# An antibody interface on 7,8-dihydroneopterin aldolase

This site on 7,8-dihydroneopterin aldolase poses a problem of mixed chemistry. Its helices and loops set acidic and basic side chains beside exposed hydrocarbon, so a binder must cover nonpolar surface without stranding the neighbouring charges away from water. The structures and binding outcomes described here all come from computation rather than measurement.

Target sequence: MPLISRHVFVEGLKVEAAIGVYDYEHGRTQPLIIDADIRIGLHLIKGLKDTLNYEMVGNLARDLIARGHIKLVETLAEDLAEAVLALPQAEEVRIRISKPEALADAERSGCTVVMRK

Starting antibody Fv: VH: EVQLLESGGGLVQPGGSLRLSCAVSGISISRSVMNWVRQAPGKGLEWIGIILPGRLTKYATWAKGRFTISRDNSKNTVYLQMNSLRAEDTAVYYCARMEIIDGTFTGLALWGQGTLVTVSS VL: DIQMTQSPSSVSASVGDRVTITCQSSPSSDYLDVSWYQQKPGKAPKLLIYEASTLYSGVPSRFSGSGSGTDFTLTISSLQPEDFATYYCGGFDTYSLTSTFGGGTKVEIK

A model of the two together, with the target as the first chain:
Amino acid sequence: MPLISRHVFVEGLKVEAAIGVYDYEHGRTQPLIIDADIRIGLHLIKGLKDTLNYEMVGNLARDLIARGHIKLVETLAEDLAEAVLALPQAEEVRIRISKPEALADAERSGCTVVMRK
Amino acid sequence: EVQLLESGGGLVQPGGSLRLSCAVSGISISRSVMNWVRQAPGKGLEWIGIILPGRLTKYATWAKGRFTISRDNSKNTVYLQMNSLRAEDTAVYYCARMEIIDGTFTGLALWGQGTLVTVSS
Amino acid sequence: DIQMTQSPSSVSASVGDRVTITCQSSPSSDYLDVSWYQQKPGKAPKLLIYEASTLYSGVPSRFSGSGSGTDFTLTISSLQPEDFATYYCGGFDTYSLTSTFGGGTKVEIK
């Protein structure tokens, strides 16, 4: 029976970031929630190097955040998607980044980007 | 044919700054994984850092804080900004490109010819 | 950062000899890609082997790589005159996206 697609995913990944355009968002960090779904190649998986380690989503996100204050969540989502797609196994990625503290009457709000090679 | 050409080397005083360029022809750098490597006279290779497609960079621990890698996709060029230079930074500086073949990184498949930086009073 | 300890620092050999160069990584990593490079004086390095044992395009089959875990080997099965050069191992950790080189091995004519 043929394998049609293979996805590696992370849901609910929590990170802290200096992000946002408003004055009260500067000089502090806030929580973000990252959801990622990554379509990877259909080659034979024999070991760890043949797949995409989902820990890389958090690692790449923290590296991008460490560069300094980010104005828009859209920028972080697009940068993260591009970084994930630089990994050899990644063919397509869906990134959602949420700001759970942005709206008092919503659980969270944010941006979803989808990018492919 | 893909070619990498470093430039911007020369003589600089201790404490000074210098920006090196790596001009790429024959392929777009927008999807390229690019590296900087140096080699002091008579010494071995020393990795400086990497830039992925986009803006993500990683550095050797000794290079953090003094060296910054960037790219300008419209000029098909990668840069190495070097600050607070010391005599031990005297080296030939190479840019190099990783390839991806069959879903794996190849190491540093393509190298430029290098540019000499001399840090001397 | 991963350390790559390369040995020997030099080898004196004759044409036709089998030459073996080793690298040891520390700490161990499940994500380490080992590559091997050849460099002649005044020239940029050339990639020979990647992923520990995969021959890069255009590299003669007398070059081979082996190893896993922390111990890696470059072998030249029958040394040719054009093989007198300095050889470097390189480690690329695909998890941290960082690289390191070994100290080099100069292969000299006996």
């Amino acid at each position: 029976m043929p394998l049609i697609s293979r996805h590696v995913f992370v849901e609910g990944l929590k990170v802290e970031a200096a992000i946002g355009v408003y004055d009260y968002e500067h000089g502090r960090t806030q929580p973000l929630i990252i959801d990622a779904d990554i379509r990877i190649g259909l080659h034979l998986i024999k070991g760890l190097k043949d797949t995409l380690n989902y820990e890389m989503v958090g690692n790449l996100a923290r590296d991008l955040i460490a560069r300094g204050h980010i104005k828009l969540v859209e920028t972080l989502a697009e940068d993260l998607a591009e970084a994930v797609l630089a990994l050899p196994q990644a063919e397509e990625v869906r990134i959602r980044i949420s700001k759970p503290e942005a709206l008092a009457d919503a659980e969270r709000s944010g941006c979803t980007v989808v990018m492919r090679k | 044919e893909v070619q990498l050409l470093e430039s911007g080397g020369g003589l600089v005083q201790p404490g000074g700054s210098l920006r090196l360029s790596c001009a790429v022809s024959g392929i777009s750098i927008s999807r390229s994984v690019m590296n900087w490597v140096r080699q002091a006279p008579g010494k071995g290779l020393e990795w400086i850092g990497i830039i992925l497609p986009g803006r993500l960079t990683k550095y050797a621990t000794w290079a953090k804080g003094r060296f910054t890698i960037s790219r300008d996709n419209s000029k098909n060029t990668v840069y190495l900004q070097m600050n607070s230079l010391r005599a031990e930074d005297t080296a030939v500086y190479y840019c190099a490109r990783m390839e991806i073949i069959d879903g794996t990184f190849t190491g540093l498949a393509l190298w430029g010819q290098g540019t000499l930086v001399t840090v001397s009073s | 950062d991963i350390q790559m300890t390369q040995s020997p620092s030099s080898v004196s050999a004759s044409v036709g000899d089998r030459v073996t160069i080793t690298c040891q990584s520390s700490p161990s990593s499940d994500y380490l890609d080992v590559s091997w490079y050849q460099q002649k004086p005044g020239k940029a390095p050339k990639l020979l082997i990647y992923e520990a044992s995969t021959l890069y395009s255009g590299v003669p089959s007398r070059f081979s790589g082996s190893g896993s875990g922390t111990d890696f080997t470059l072998t030249i099965s029958s040394l040719q005159p054009e093989d007198f050069a300095t050889y470097y191992c390189g480690g690329f950790d695909t998890y941290s996206l960082t690289s390191t080189f070994g100290g080099g091995t100069k292969v000299e004519i006996k």

Numbering runs sequentially along each chain and follows no antibody scheme. Binder residues are marked heavy-chain or light-chain, and all others belong to the target. Each candidate is made from, and compared with, the best design so far, called the parent.

## CDR-H2 and the charged helices

Judged against the parent, heavy-chain K58R confers greatly diminished predicted binding. The lysine forms a salt bridge with target D63, whereas the arginine candidate cannot be placed reliably on the target. Since the charge is conserved, the broader guanidinium group may be a poor fit. The parent stays.

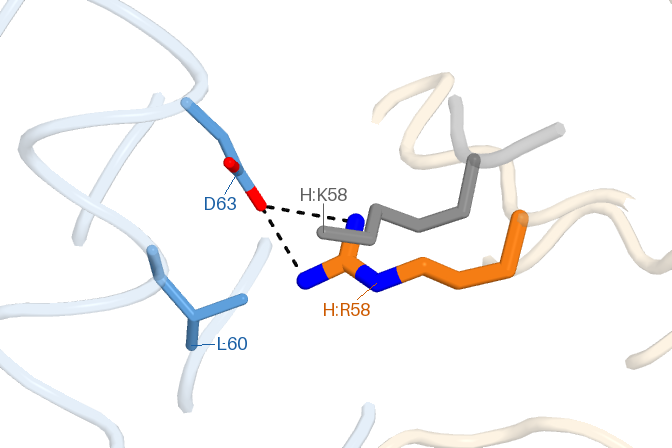
Heavy-chain K58R near target L60 and D63, with the old side chain gray, the new one orange and target residues blue. Here and below, any dashes link polar atoms that lie close in one sampled model; the discussion ignores those that don't recur across predictions.

Heavy-chain R55G, applied to this binder, yields a far looser predicted interaction and is set aside. The arginine bridges to target D79 and lies against the like-charged R67, with which it shares a backbone hydrogen bond. No dependable complex emerges with glycine. One possible cause is that a glycine next to heavy-chain G54 leaves CDR-H2 too flexible.

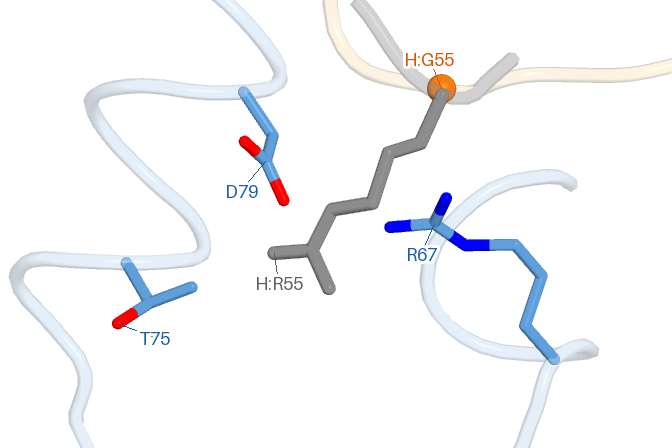
Heavy-chain R55G with target R67, T75 and D79.

What heavy-chain S30K and G54P together produce is tighter predicted binding. The serine has no stable partner, while the lysine just reaches target E82. Glycine only grazes E82, but proline rests against D79, E82 and A83. Nearby, heavy-chain L56 gains contact with D63 and heavy-chain L52 leaves A86. Proline plausibly stiffens the loop while adding surface, and lysine suits an acidic neighbour, although their contributions cannot be separated. Both are carried forward in the new parent.

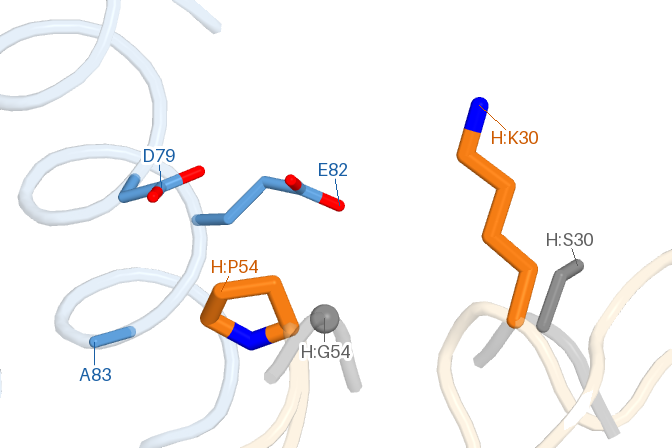
Heavy-chain G54P and S30K beside target D79, E82 and A83.

## CDR-H3 and the surface around P88

Heavy-chain F105M is predicted to bind more loosely than the parent and is dropped. Both side chains touch target P88, so the contacts alone do not explain the loss. Aromatic faces stack well on proline rings, and a flexible methionine may be an imperfect replacement.

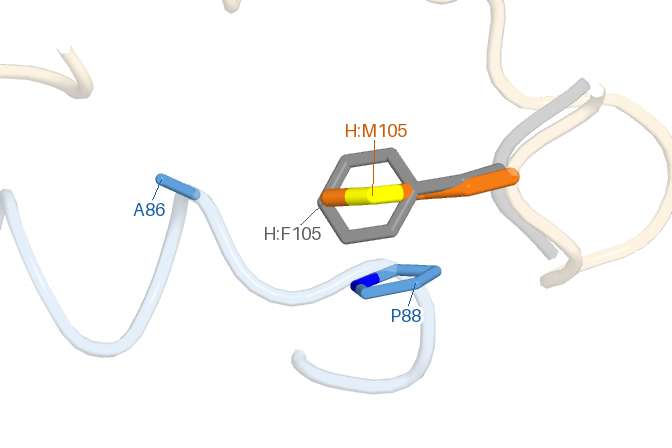
Heavy-chain F105M near target A86 and P88.

Relative to the parent, heavy-chain D102E confers essentially no change in predicted binding. The aspartate brushes target H43, and the longer glutamate finds no lasting partner, suggesting that this marginal contact contributes little. Aspartate is retained.

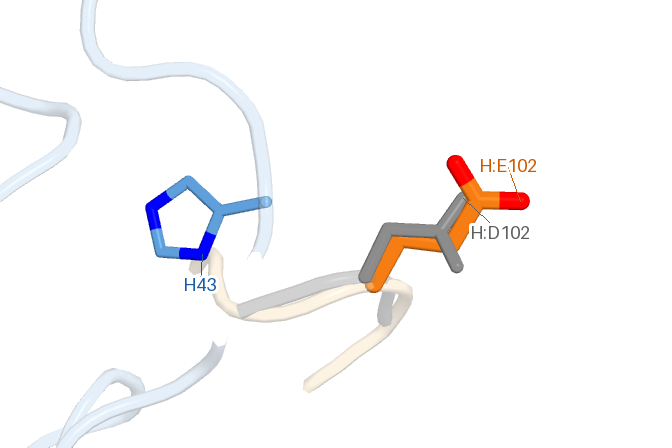
Heavy-chain D102E near target H43.

Heavy-chain R55K with F105Y yields a binder computed to be about equivalent to the parent. Lysine reproduces the arginine's interactions with target R67 and D79. Tyrosine keeps the ring against P88 and adds a hydrogen bond to the backbone of A86, which may only repay the cost of taking its hydroxyl out of water. The pair is tolerated but not adopted.

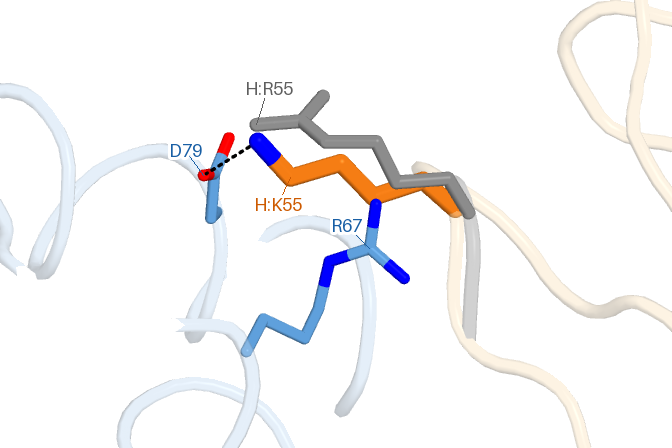
Heavy-chain R55K with target R67 and D79.

## Heavy-chain and light-chain loops across the site

Combining heavy-chain P54R with light-chain T94V produces much weaker predicted binding. In the parent, the proline sits against target D79, E82 and A83, and the threonine lightly touches K49 and M56. The candidate has no trustworthy placement, so its contacts cannot assign the loss to either substitution. Neither is kept.

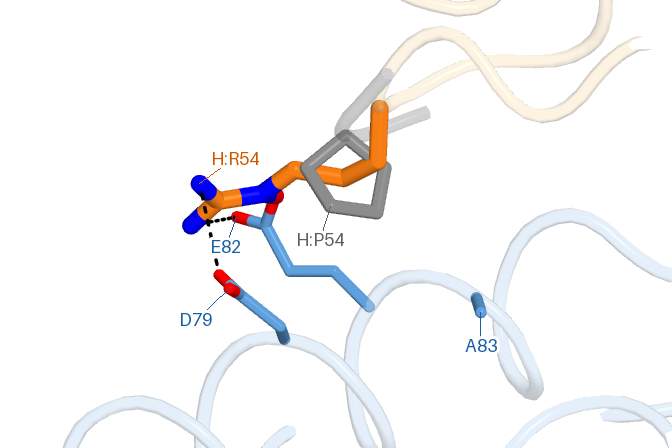
Heavy-chain P54R beside target D79, E82 and A83.

Light-chain Y31F with L97N is probably a looser binder than the parent in the model, and is rejected. The tyrosine lies on target L48 and hydrogen-bonds to N53, whereas phenylalanine merely rests against N53. Asparagine retains only a trace of the leucine's contact with M56. Light-chain Y95 also leaves M56, and a new contact between heavy-chain R31 and K117 does not compensate. The lost hydroxyl, the poorer nonpolar coverage or both could be responsible.

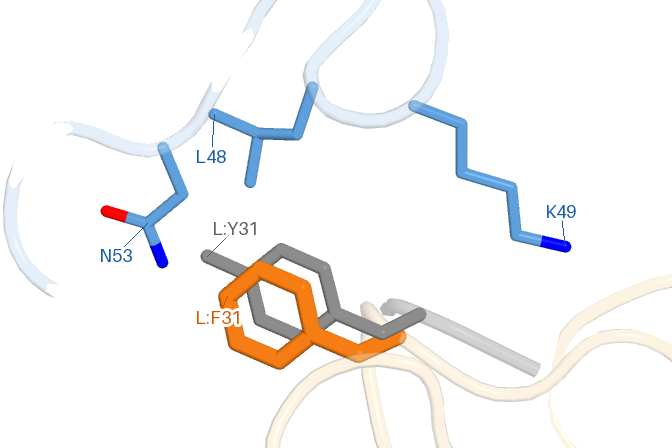
Light-chain Y31F with target L48, K49 and N53.

Compared with the parent, heavy-chain F105I confers sharply diminished predicted binding. Isoleucine still meets target P88, so the size of the loss is not evident from the contacts. Taken with the methionine result, it suggests that hydrophobicity is insufficient and that a flat ring matters. Phenylalanine stays.

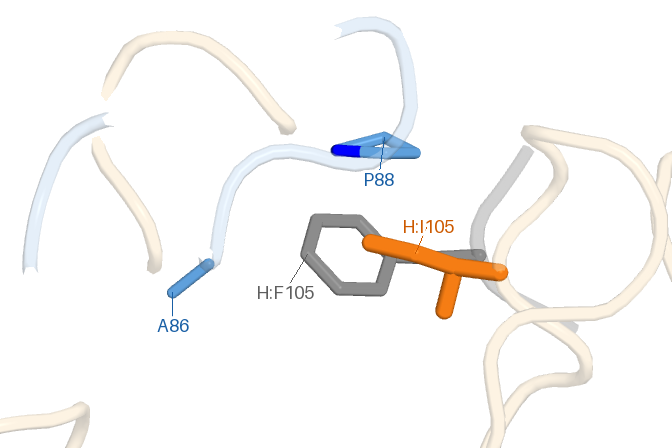
Heavy-chain F105I near target A86 and P88.

Heavy-chain P54F with F105W yields a far looser binder in prediction and is discarded. The phenylalanine keeps target D79 and E82 and gains a backbone hydrogen bond to R67, but gives up A83. Tryptophan extends from P88 onto L87. Meanwhile heavy-chain R55 loses its hydrogen bond and packing with R67 and its bridge to D79. CDR-H2 appears to rearrange, although either enlarged side chain could contribute to the loss.

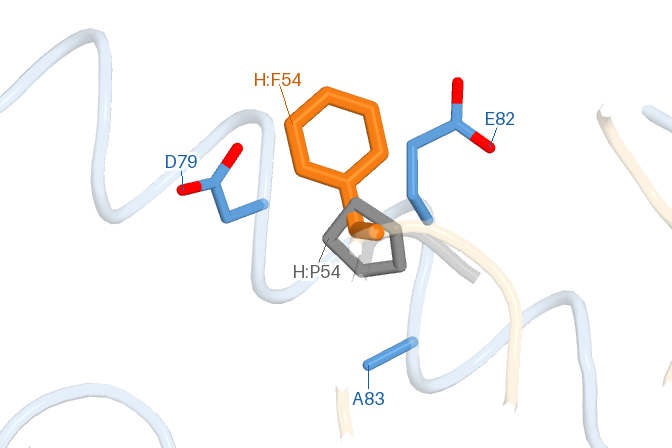
Heavy-chain P54F beside target D79, E82 and A83.

What heavy-chain P54R produces on its own is much weaker predicted binding. The proline's fit against target D79, E82 and A83 gives way to an uncertain complex. This substitution therefore suffices to explain the earlier result with light-chain T94V, whose own effect remains unknown. Despite the acidic surroundings, the position seems to favor a compact, rigid residue over a long cation, and proline remains.

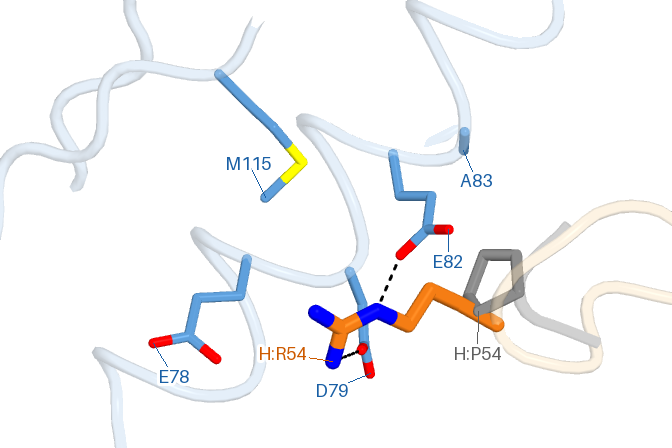
Heavy-chain P54R among target E78, D79, E82, A83 and M115.

## The helical face from E55 to R67

Light-chain Y95L is expected to bind less tightly than the parent and is not retained. Tyrosine lies across target E55 and M56 and hydrogen-bonds to E55 and N59, while leucine keeps only the M56 contact. This mixed patch apparently rewards a ring and a polar tip in the same side chain.

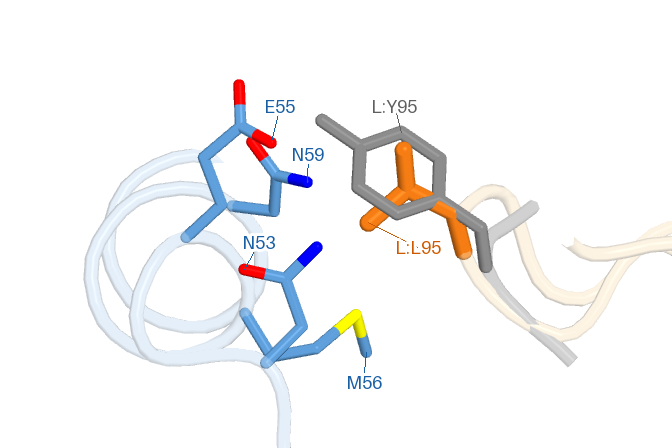
Light-chain Y95L with target N53, E55, M56 and N59.

Judged against the parent, heavy-chain L56Q confers little change in predicted binding. Leucine contacts target D63 and L64, glutamine keeps L64, and heavy-chain P53 picks up E82. A neutral side chain of similar size seems able to serve here even when polar. The parent keeps its leucine.

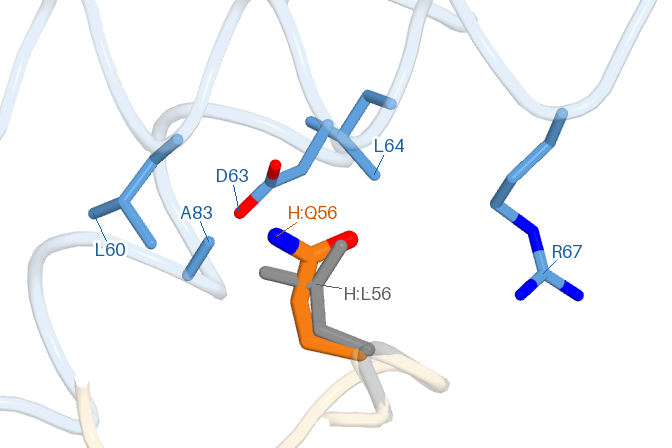
Heavy-chain L56Q among target L60, D63, L64, R67 and A83.

Heavy-chain R31K with light-chain Y95G yields a looser modelled binder and is set aside. The arginine's faint contacts with target E82 and L85 disappear with lysine. Glycine loses the tyrosine's hydrogen bonds and only skims M56 and N59, while heavy-chain P53 again gains E82. The leucine result makes loss of the tyrosine the likelier cause, but the lysine's share is unresolved.

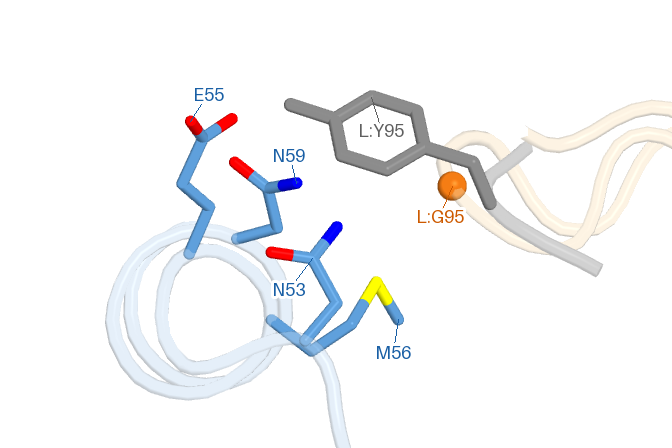
Light-chain Y95G with target N53, E55, M56 and N59.

Heavy-chain L56R produces far weaker predicted binding, so the parent is unchanged. Leucine fits against target D63 and L64, but with arginine the binder finds no convincing position. Because glutamine is tolerated, length or positive charge is a more likely problem than polarity, particularly close to target R67.

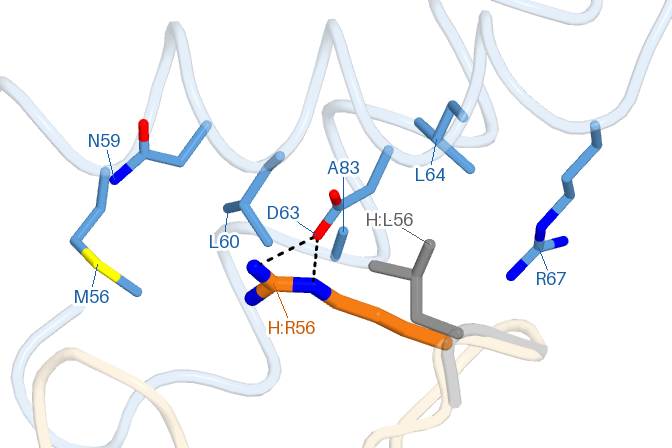
Heavy-chain L56R near target L60, D63, L64 and R67.

## The margins at R67 and Q89

Heavy-chain R55G, now made in the parent carrying heavy-chain K30 and P54, is predicted to bind more tightly and becomes the new parent. The bridge to target D79 and the backbone hydrogen bond to R67 are lost, and glycine only brushes R67. However, the like-charge pairing with R67 also disappears, and heavy-chain P54 gains contact with L64. The same substitution is strongly unfavorable in the starting design. Plausibly, proline now supplies enough rigidity for the loop to accept glycine and benefit from reduced repulsion, although heavy-chain K30 also distinguishes the two backgrounds.

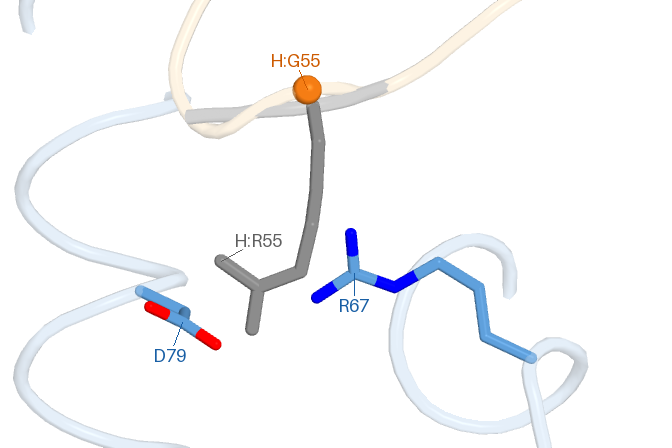
Heavy-chain R55G with target R67 and D79.

Against this parent, heavy-chain G103Y confers improved predicted binding and is carried forward. The glycine makes only slight contact with target P88 and Q89. Tyrosine spreads over G41, H43, P88, Q89 and E91 and hydrogen-bonds to E91. Its ring appears to cover previously unused surface while its hydroxyl gives the acid a polar partner.

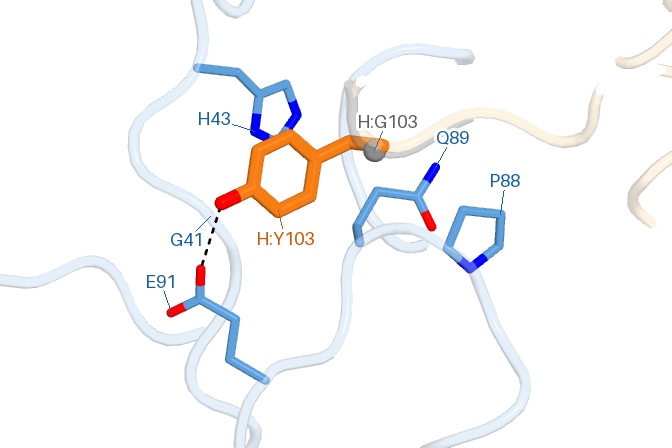
Heavy-chain G103Y with target G41, H43, P88, Q89 and E91.

## What the target asks of a binder

The best design overall carries heavy-chain S30K, G54P, R55G and G103Y. It is predicted to bind far better than the starting antibody, through a confidently modelled interface in which heavy-chain K30 now forms a salt bridge with target E82.

Final antibody Fv: VH: EVQLLESGGGLVQPGGSLRLSCAVSGISIKRSVMNWVRQAPGKGLEWIGIILPPGLTKYATWAKGRFTISRDNSKNTVYLQMNSLRAEDTAVYYCARMEIIDYTFTGLALWGQGTLVTVSS VL: DIQMTQSPSSVSASVGDRVTITCQSSPSSDYLDVSWYQQKPGKAPKLLIYEASTLYSGVPSRFSGSGSGTDFTLTISSLQPEDFATYYCGGFDTYSLTSTFGGGTKVEIK

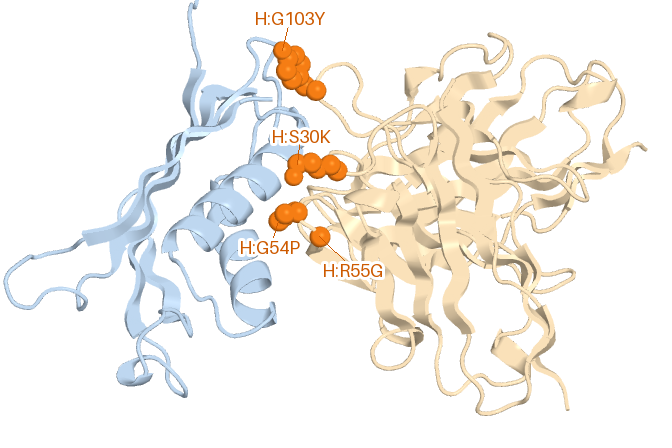
The whole final complex, with the target pale blue, the binder pale orange and side chains that differ from the start shown as orange spheres.

Along the helices, the predictions favor a compact CDR-H2, with heavy-chain P54 against target L64, D79, E82 and A83. Glycine at heavy-chain 55 is favored only in the background containing that proline and heavy-chain K30. Heavy-chain 56 suits a neutral, medium-sized residue, and heavy-chain 58 suits a lysine facing target D63.

Elsewhere they favor aromatic side chains: phenylalanine, or perhaps tyrosine, at heavy-chain 105 on target P88, and tyrosines at heavy-chain 103 and light-chain 95, where ring contact accompanies hydrogen bonding to E91 and to E55 and N59, respectively. Light-chain Y31 and L97, tested only together, are best preserved over target L48, N53 and M56. The salt bridge from light-chain D33 to target K49 is present in both the starting and final models but is untested.

The predictions argue against arginine at heavy-chain 54, 56 or 58, even with a target acid nearby, against aliphatic replacements for the rings at heavy-chain 105 and light-chain 95, and against adjacent glycines at heavy-chain 54 and 55.